The target, Drosophila thioredoxin-1: MAAMQKKVIIVDSKSYFDKLIDDAGTNKYVLVEFFATWCGPCAMIGPRLEQLASDYFGRMLVLKIDVDENEDLAVQYEVNSMPTFLIIKNRVTLIQFVGGNVERVVSTVEKFVGKVEDSKEHKSKEGGASSATVPKLER

The starting design, a 71-residue minibinder: MPEIETREDLEAFLREFVRREGLPVSEREFAYALDVAYRAAERVGSFASPEQQAWYSRLMFKHGVKEYRAQ

The predicted pose of the binder on its target:
Amino acid sequence: MAAMQKKVIIVDSKSYFDKLIDDAGTNKYVLVEFFATWCGPCAMIGPRLEQLASDYFGRMLVLKIDVDENEDLAVQYEVNSMPTFLIIKNRVTLIQFVGGNVERVVSTVEKFVGKVEDSKEHKSKEGGASSATVPKLER
Amino acid sequence: MPEIETREDLEAFLREFVRREGLPVSEREFAYALDVAYRAAERVGSFASPEQQAWYSRLMFKHGVKEYRAQ
Repeated sequence: MAAMQKKVIIVDSKSYFDKLIDDAGTNKYVLVEFFATWCGPCAMIGPRLEQLASDYFGRMLVLKIDVDENEDLAVQYEVNSMPTFLIIKNRVTLIQFVGGNVERVVSTVEKFVGKVEDSKEHKSKEGGASSATVPKLER
Repeated sequence: MPEIETREDLEAFLREFVRREGLPVSEREFAYALDVAYRAAERVGSFASPEQQAWYSRLMFKHGVKEYRAQ
């Protein structure tokens, strides 16, 4: 039976954050939420972040960072309000945006990482003899 | 805390913040800080809540104004 772990990772230090980014490397995306315990819109997003972490397991890490416990990270990423989201890959921030709109978070993840089902549908290219572009290699 | 809905509200907020924290900020430095905070609100499309603005102001002056404290 697969051992289920909490999929959203709570970051408690910059050194831990840096290790997680390094471990993700070139292979995984990282979705980061900067939040505060006193931020009303932040509280409403938690369940969806857990769903995203579960749905994108293996393709994307999901991190939560309390700005009051991690001021150095908040300064580093120039966070000015919460929630603020980043998508990172290969140590590069691909996008940073503010907002408690869950649908924007989901659509942004889909834009950069792909839809939940893409790993299965991506492999289902069939009879495509006219594939003219460099094919995506297995990773 | 009063809502921040205009640049004038933001300025009043920052004046009180600087006074309460005892920060030795020149008028030039204050104008810069106000402009930075206002542009952040423009980028987001709304002013932050008073709680978020207080948090951001503390962070901004703590980490961005070390040279101002020497004055």

The site comprises the target's loop residues Trp38, Val67 and Val79 to Met82, together with Glu71, Ala74 and Val75 on a helix. The binder lays its third helix across this surface, while its second helix reaches the target's Asn80 and Val98. Every structure and binding outcome here is computed, and nothing is measured. Each variant is compared with the template, the best design so far, from which it is made.

Q: What happens with glutamine in place of the binder's Tyr56 and histidine in place of its Lys62?

A: The variant ranks lower, and the template stays. In the template's third helix, Tyr56 rests against the target's Asn80 and Lys62 forms a salt bridge with the target's Glu71. The variant has no reliably predicted pose. Losing the aromatic ring, the dependable positive charge or both could be responsible.

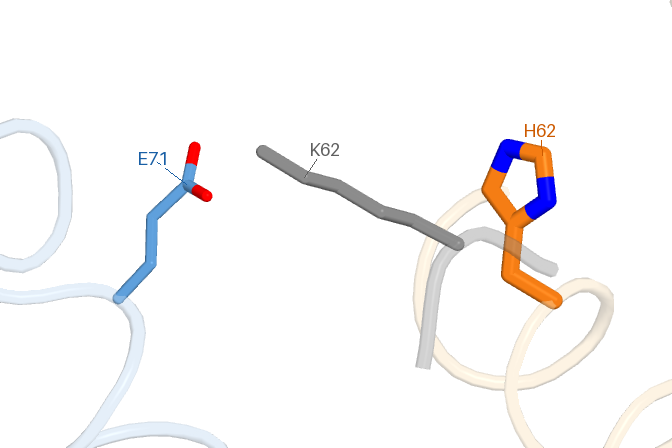
Histidine in place of Lys62, overlaid on the template's pose near the target's Glu71, with the old side chain gray, the new one orange and the target residue blue. Each close-up shows one of several predicted models, with close polar atoms joined by dashes; the text follows the consensus of the predictions, so the two can differ.

Q: How does serine in place of Ala40 fare?

A: Predicted affinity is lower. Ala40, in the second helix, touches the target's Asn80, and with serine the binder cannot be placed with confidence. The added hydroxyl may be costly to shield from water.

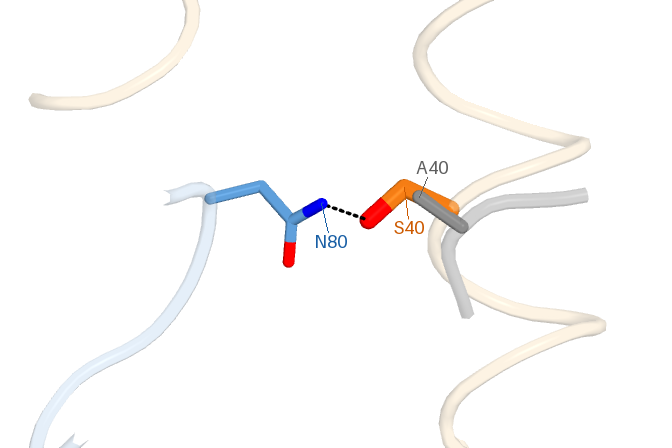
Serine in place of Ala40, with the target's Asn80.

Q: What about arginine in place of Glu51?

A: It is predicted to destabilize the complex greatly. Glu51, in the third helix, lies against the target's Trp38, whereas the variant's pose is uncertain. A longer side chain of opposite charge may fit poorly here, though that one contact does not explain so large a loss.

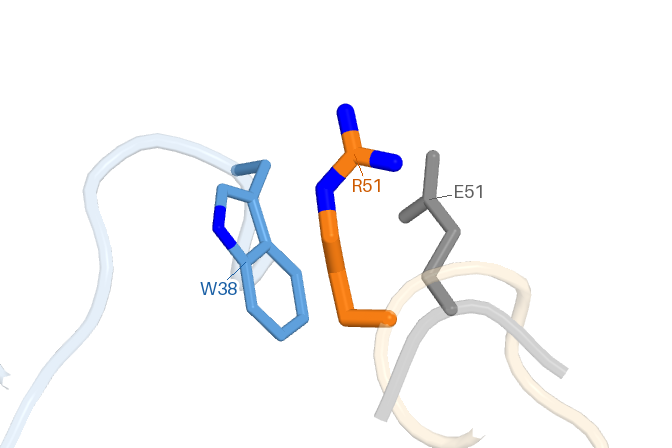
Arginine in place of Glu51, overlaid on the template's pose beside the target's Trp38.

Q: What follows from glutamate in place of Ala12 and glutamine in place of His63?

A: This variant ranks far higher and becomes the template. Position 12, in the first helix, has no steady target contact before or after. Gln63, in the third, rests on the target's Val75 as histidine does. Elsewhere, the binder's Val44 trades the target's Val98 for Asn80, which the binder's Ala40 no longer touches. This repacking may help, but neither mutation can be credited alone.

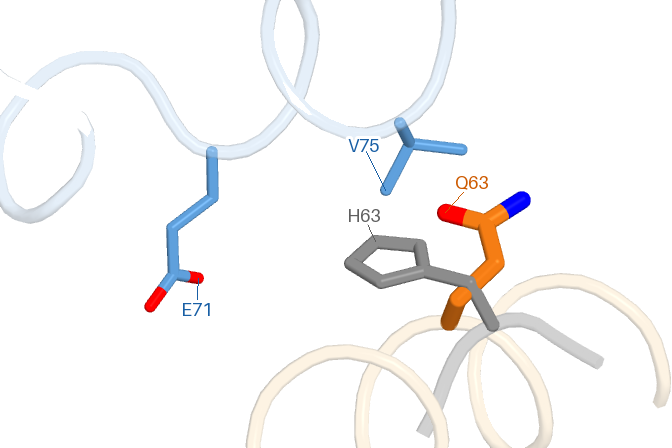
Glutamine in place of His63, with the target's Glu71 and Val75.

Q: What does arginine in place of Pro2 do?

A: It is computed to be favorable and is carried forward. Neither residue, in a loop at the binder's N-terminus, keeps in contact with the target, so the interface offers no explanation.

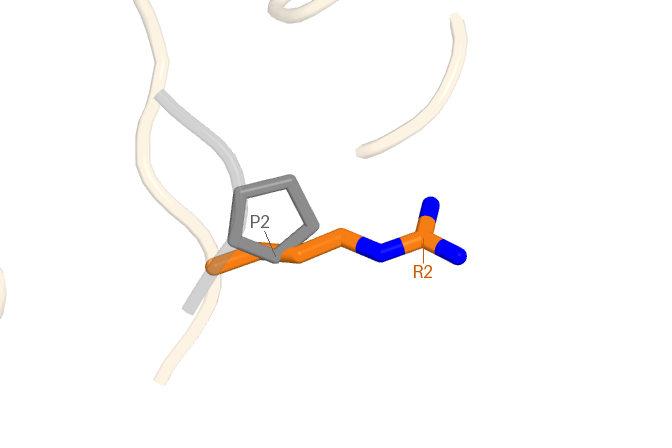
Arginine in place of Pro2, with no target residue near enough to draw.

Q: How about alanine in place of Val44 with glutamate in place of Gln52?

A: Predicted affinity is about the same, so the template stands. Alanine keeps valine's contact with the target's Asn80. In the third helix, Glu52, like glutamine, lies against the target's Trp38 and Ser81 and hydrogen-bonds to its Met82 backbone, and it adds a hydrogen bond to Ser81. Both mutations may be tolerated, or their effects may cancel.

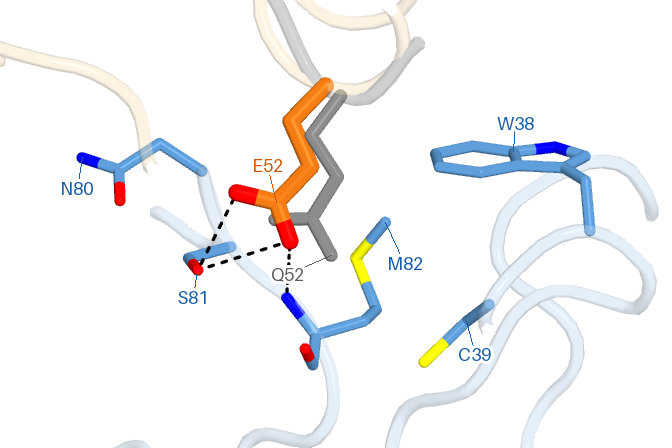
Glutamate in place of Gln52, with the target's Trp38, Cys39, Asn80, Ser81 and Met82.

Q: And serine in place of Val44?

A: The variant is expected to be a weaker binder. Serine still touches the target's Asn80 and now hydrogen-bonds to it. A polar group must give up water to make such a bond, so the gain may not repay the loss of valine's nonpolar surface.

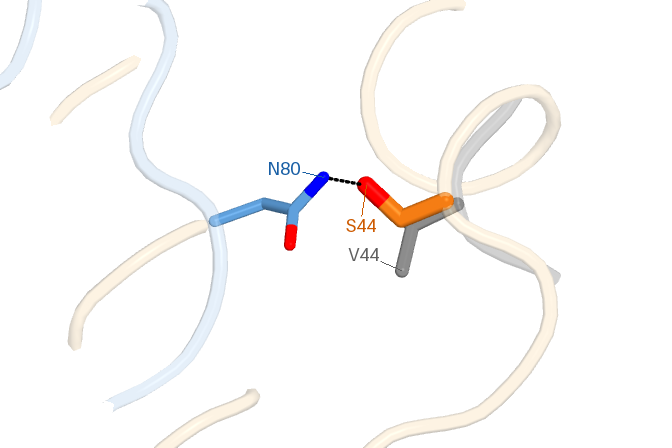
Serine in place of Val44, with the target's Asn80.

Q: What comes of glutamine in place of Lys62?

A: The mutation is computed to be unfavorable. Lysine's salt bridge with the target's Glu71 gives way to a glancing contact from a neutral amide, which suggests that the positive charge matters.

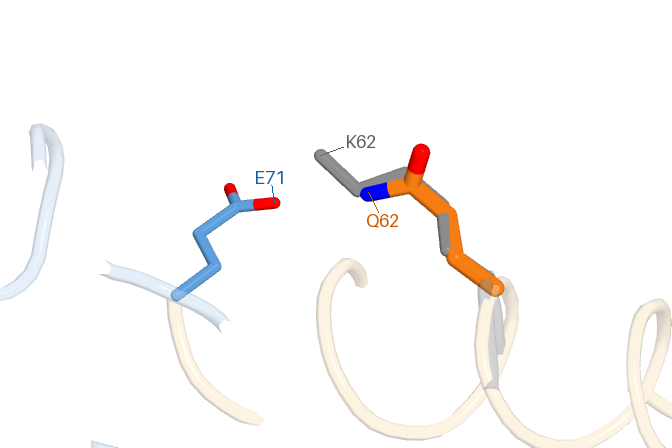
Glutamine in place of Lys62, with the target's Glu71.

Q: How does histidine in place of Val44 compare?

A: It ranks far lower. Like serine, histidine keeps the contact with the target's Asn80 and adds a hydrogen bond. The position seems to prefer a small nonpolar group, and the ring's bulk may add to the cost of its polarity.

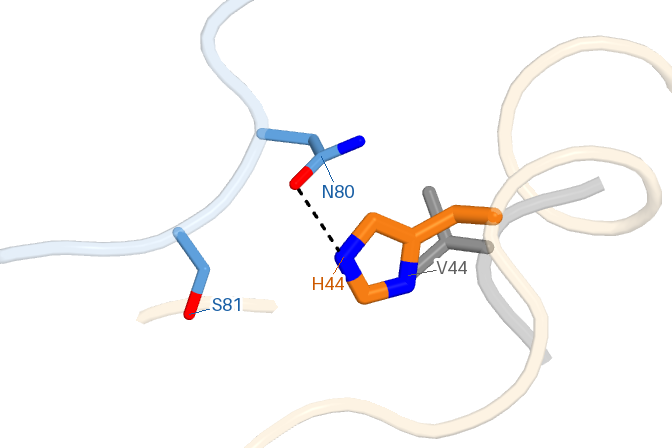
Histidine in place of Val44, with the target's Asn80 and Ser81.

Q: What happens with phenylalanine in place of both Gln52 and Leu59?

A: Predicted affinity is far lower, and no dependable pose emerges. Phenylalanine's side chain cannot reproduce the hydrogen bond from Gln52 to the target's Met82 backbone. It is also bulkier than Leu59, which sits in the third helix against the target's Glu71 and Val75. Either change could contribute.

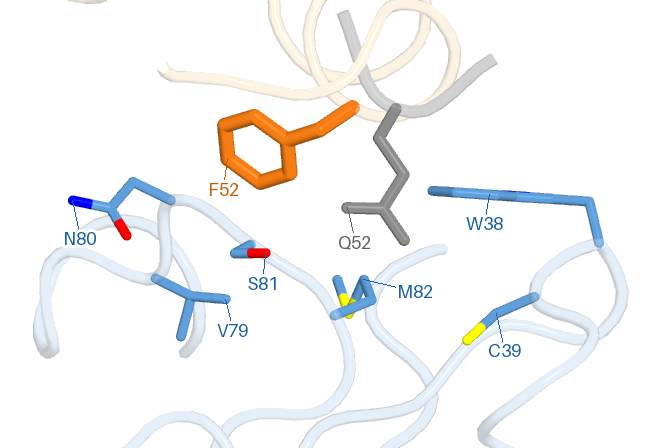
Phenylalanine in place of Gln52, with the target's Trp38, Cys39 and Val79 to Met82.

Q: What about phenylalanine in place of Glu3?

A: The variant is expected to be a stronger binder and becomes the template. This loop position makes no lasting target contact with either side chain, so the contacts leave the gain unexplained.

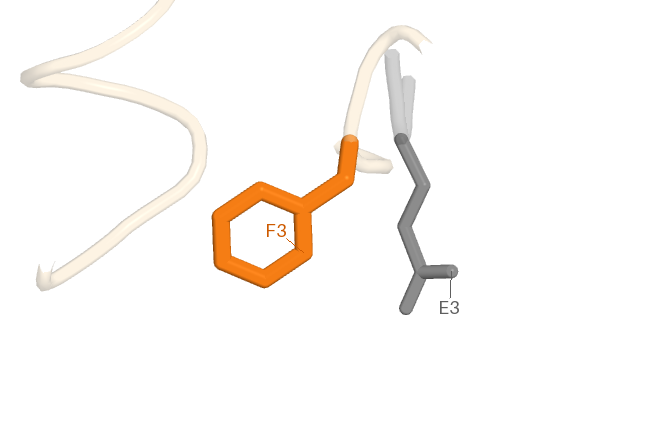
Phenylalanine in place of Glu3, with no target residue close enough to show.

Q: What does alanine in place of Gln52 do?

A: It is predicted to destabilize the complex. Glutamine fits against the target's Trp38, Ser81 and Met82 and hydrogen-bonds to the Met82 backbone, while alanine only grazes the target's Trp38 and Asn80. The loss probably reflects a methyl group's short reach and lack of a polar tip.

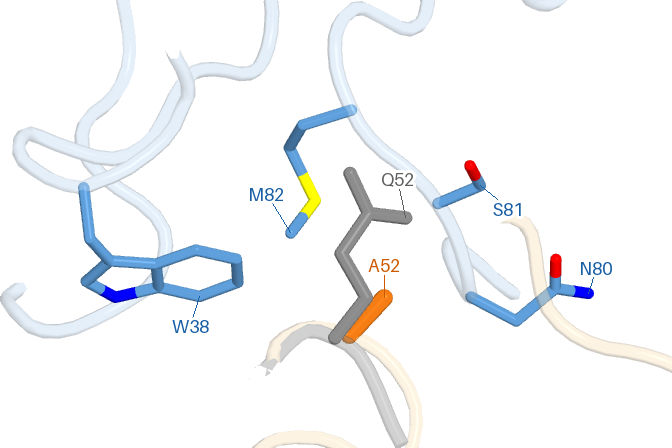
Alanine in place of Gln52, with the target's Trp38, Asn80, Ser81 and Met82.

Q: How does phenylalanine in place of Leu59 fare alone?

A: It ranks lower. The ring keeps leucine's contacts with the target's Glu71 and Val75 and also reaches its Ala74. Touching more need not mean fitting better, and a flat, rigid ring may match this helix less well than a branched aliphatic chain.

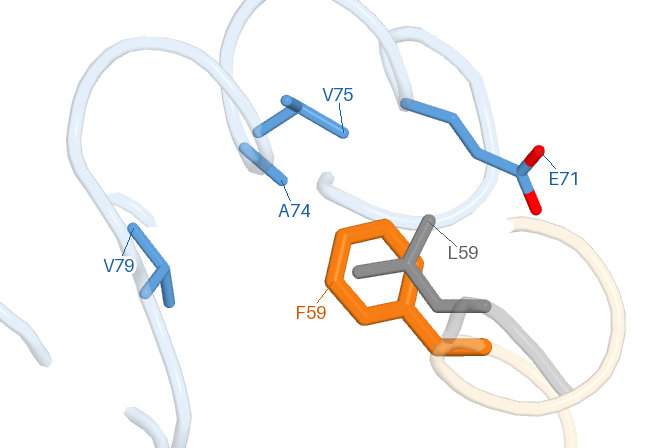
Phenylalanine in place of Leu59, with the target's Glu71, Ala74, Val75 and Val79.

Q: And glutamine in place of Leu59?

A: This is computed to be highly unfavorable, and the pose becomes uncertain. Leucine offers a nonpolar surface to the target's Val75 and, presumably, to the carbon stem of its Glu71. Glutamine is similar in size but polar, which points to a need for hydrophobic packing.

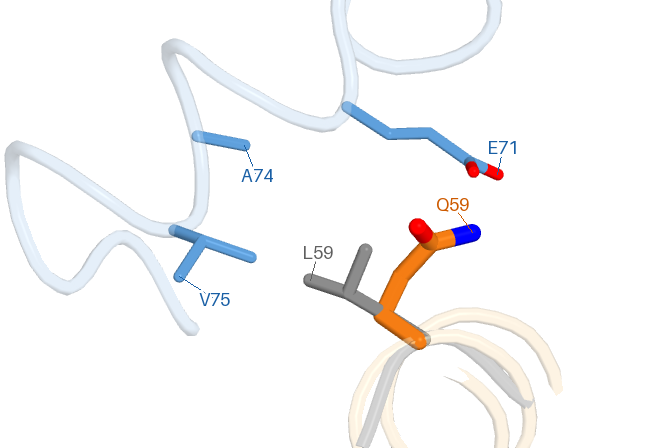
Glutamine in place of Leu59, overlaid on the template's pose by the target's Glu71, Ala74 and Val75.

Q: What follows from valine in place of Trp55?

A: A much weaker binder is expected. From the template's third helix, Trp55 contacts the target's Trp38, Val67, Ala74, Val79, Asn80 and Met82 and hydrogen-bonds to its Asp68. The variant has no trustworthy pose. Valine is probably too small to fill this largely nonpolar patch, and it lacks the indole's hydrogen-bond donor.

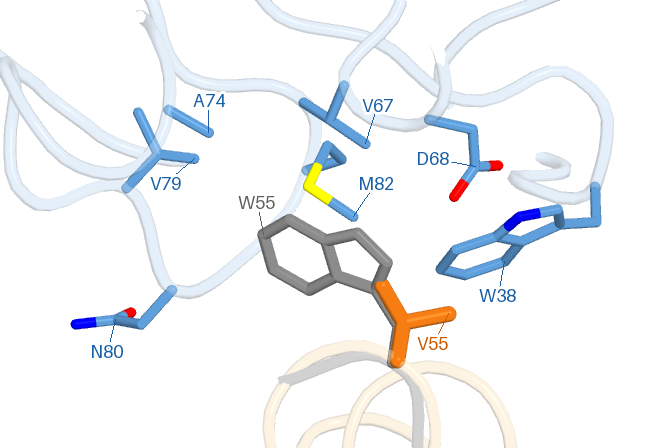
Valine in place of Trp55, overlaid on the template's pose among the target's Trp38, Val67, Asp68, Ala74, Val79, Asn80 and Met82.

Q: How about phenylalanine in place of Glu51 with tyrosine in place of Leu59?

A: The variant ranks far lower. In the template, Glu51 meets the target's Trp38 and Leu59 meets the target's Glu71 and Val75, but the new rings cannot be positioned reliably. The result agrees with the earlier losses at both positions, without showing which mutation costs more.

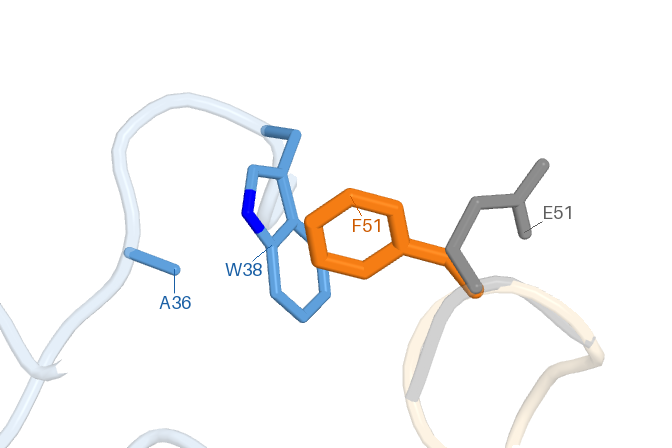
Phenylalanine in place of Glu51, overlaid on the template's pose near the target's Ala36 and Trp38.

Q: What comes of threonine in place of Val44 and methionine in place of Gln63?

A: Predicted affinity is much lower, and the template is kept. Thr44 only brushes the target's Asn80, where valine packs, while Met63 retains the contact with the target's Val75. The binder's pose also shifts. A hydroxyl at position 44 may again be unwelcome, but its effect cannot be separated from methionine's.

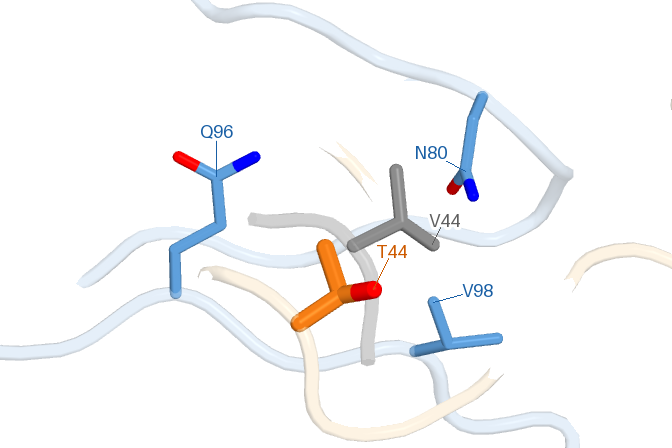
Threonine in place of Val44, with the template overlaid on the new pose near the target's Asn80, Gln96 and Val98.

The best design ranks far higher than the start, and its interface is predicted with confidence. It carries arginine in place of Pro2, phenylalanine in place of Glu3, glutamate in place of Ala12 and glutamine in place of His63.

Its sequence: MRFIETREDLEEFLREFVRREGLPVSEREFAYALDVAYRAAERVGSFASPEQQAWYSRLMFKQGVKEYRAQ

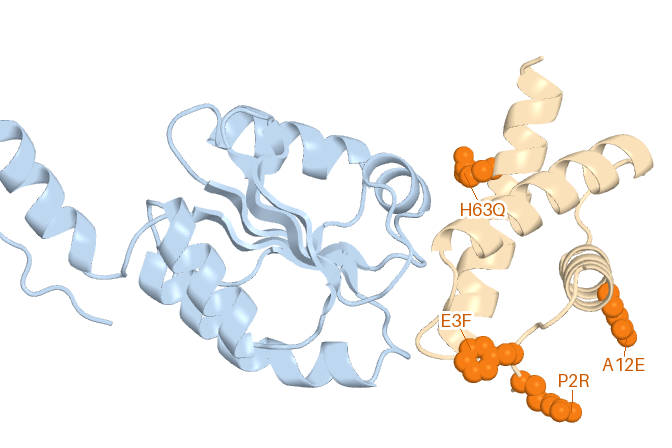
The whole final complex, with the target pale blue, the binder pale orange and the side chains that differ from the start as orange spheres.

The predictions favor a binder whose third helix carries the interface. At its center, a tryptophan at position 55 covers the target's nonpolar patch and hydrogen-bonds to Asp68. Position 52 needs a polar side chain long enough to reach the target's Met82 backbone, such as glutamine or perhaps glutamate. Leucine at 59 suits the target's Val75, and a positive lysine at 62 pairs with its Glu71.

Around this core, the predictions favor keeping the binder's Glu51 and small nonpolar residues at 40 and 44. Its Tyr56, Gln63 and Glu12 are supported only by paired mutations, while Arg2 and Phe3 are favored without any steady target contact. The changes to avoid are shrinking 52 or 55, putting an aromatic or polar group at 59, neutralizing 62, placing arginine at 51, and adding polarity at 40 or 44, even where a new hydrogen bond appears.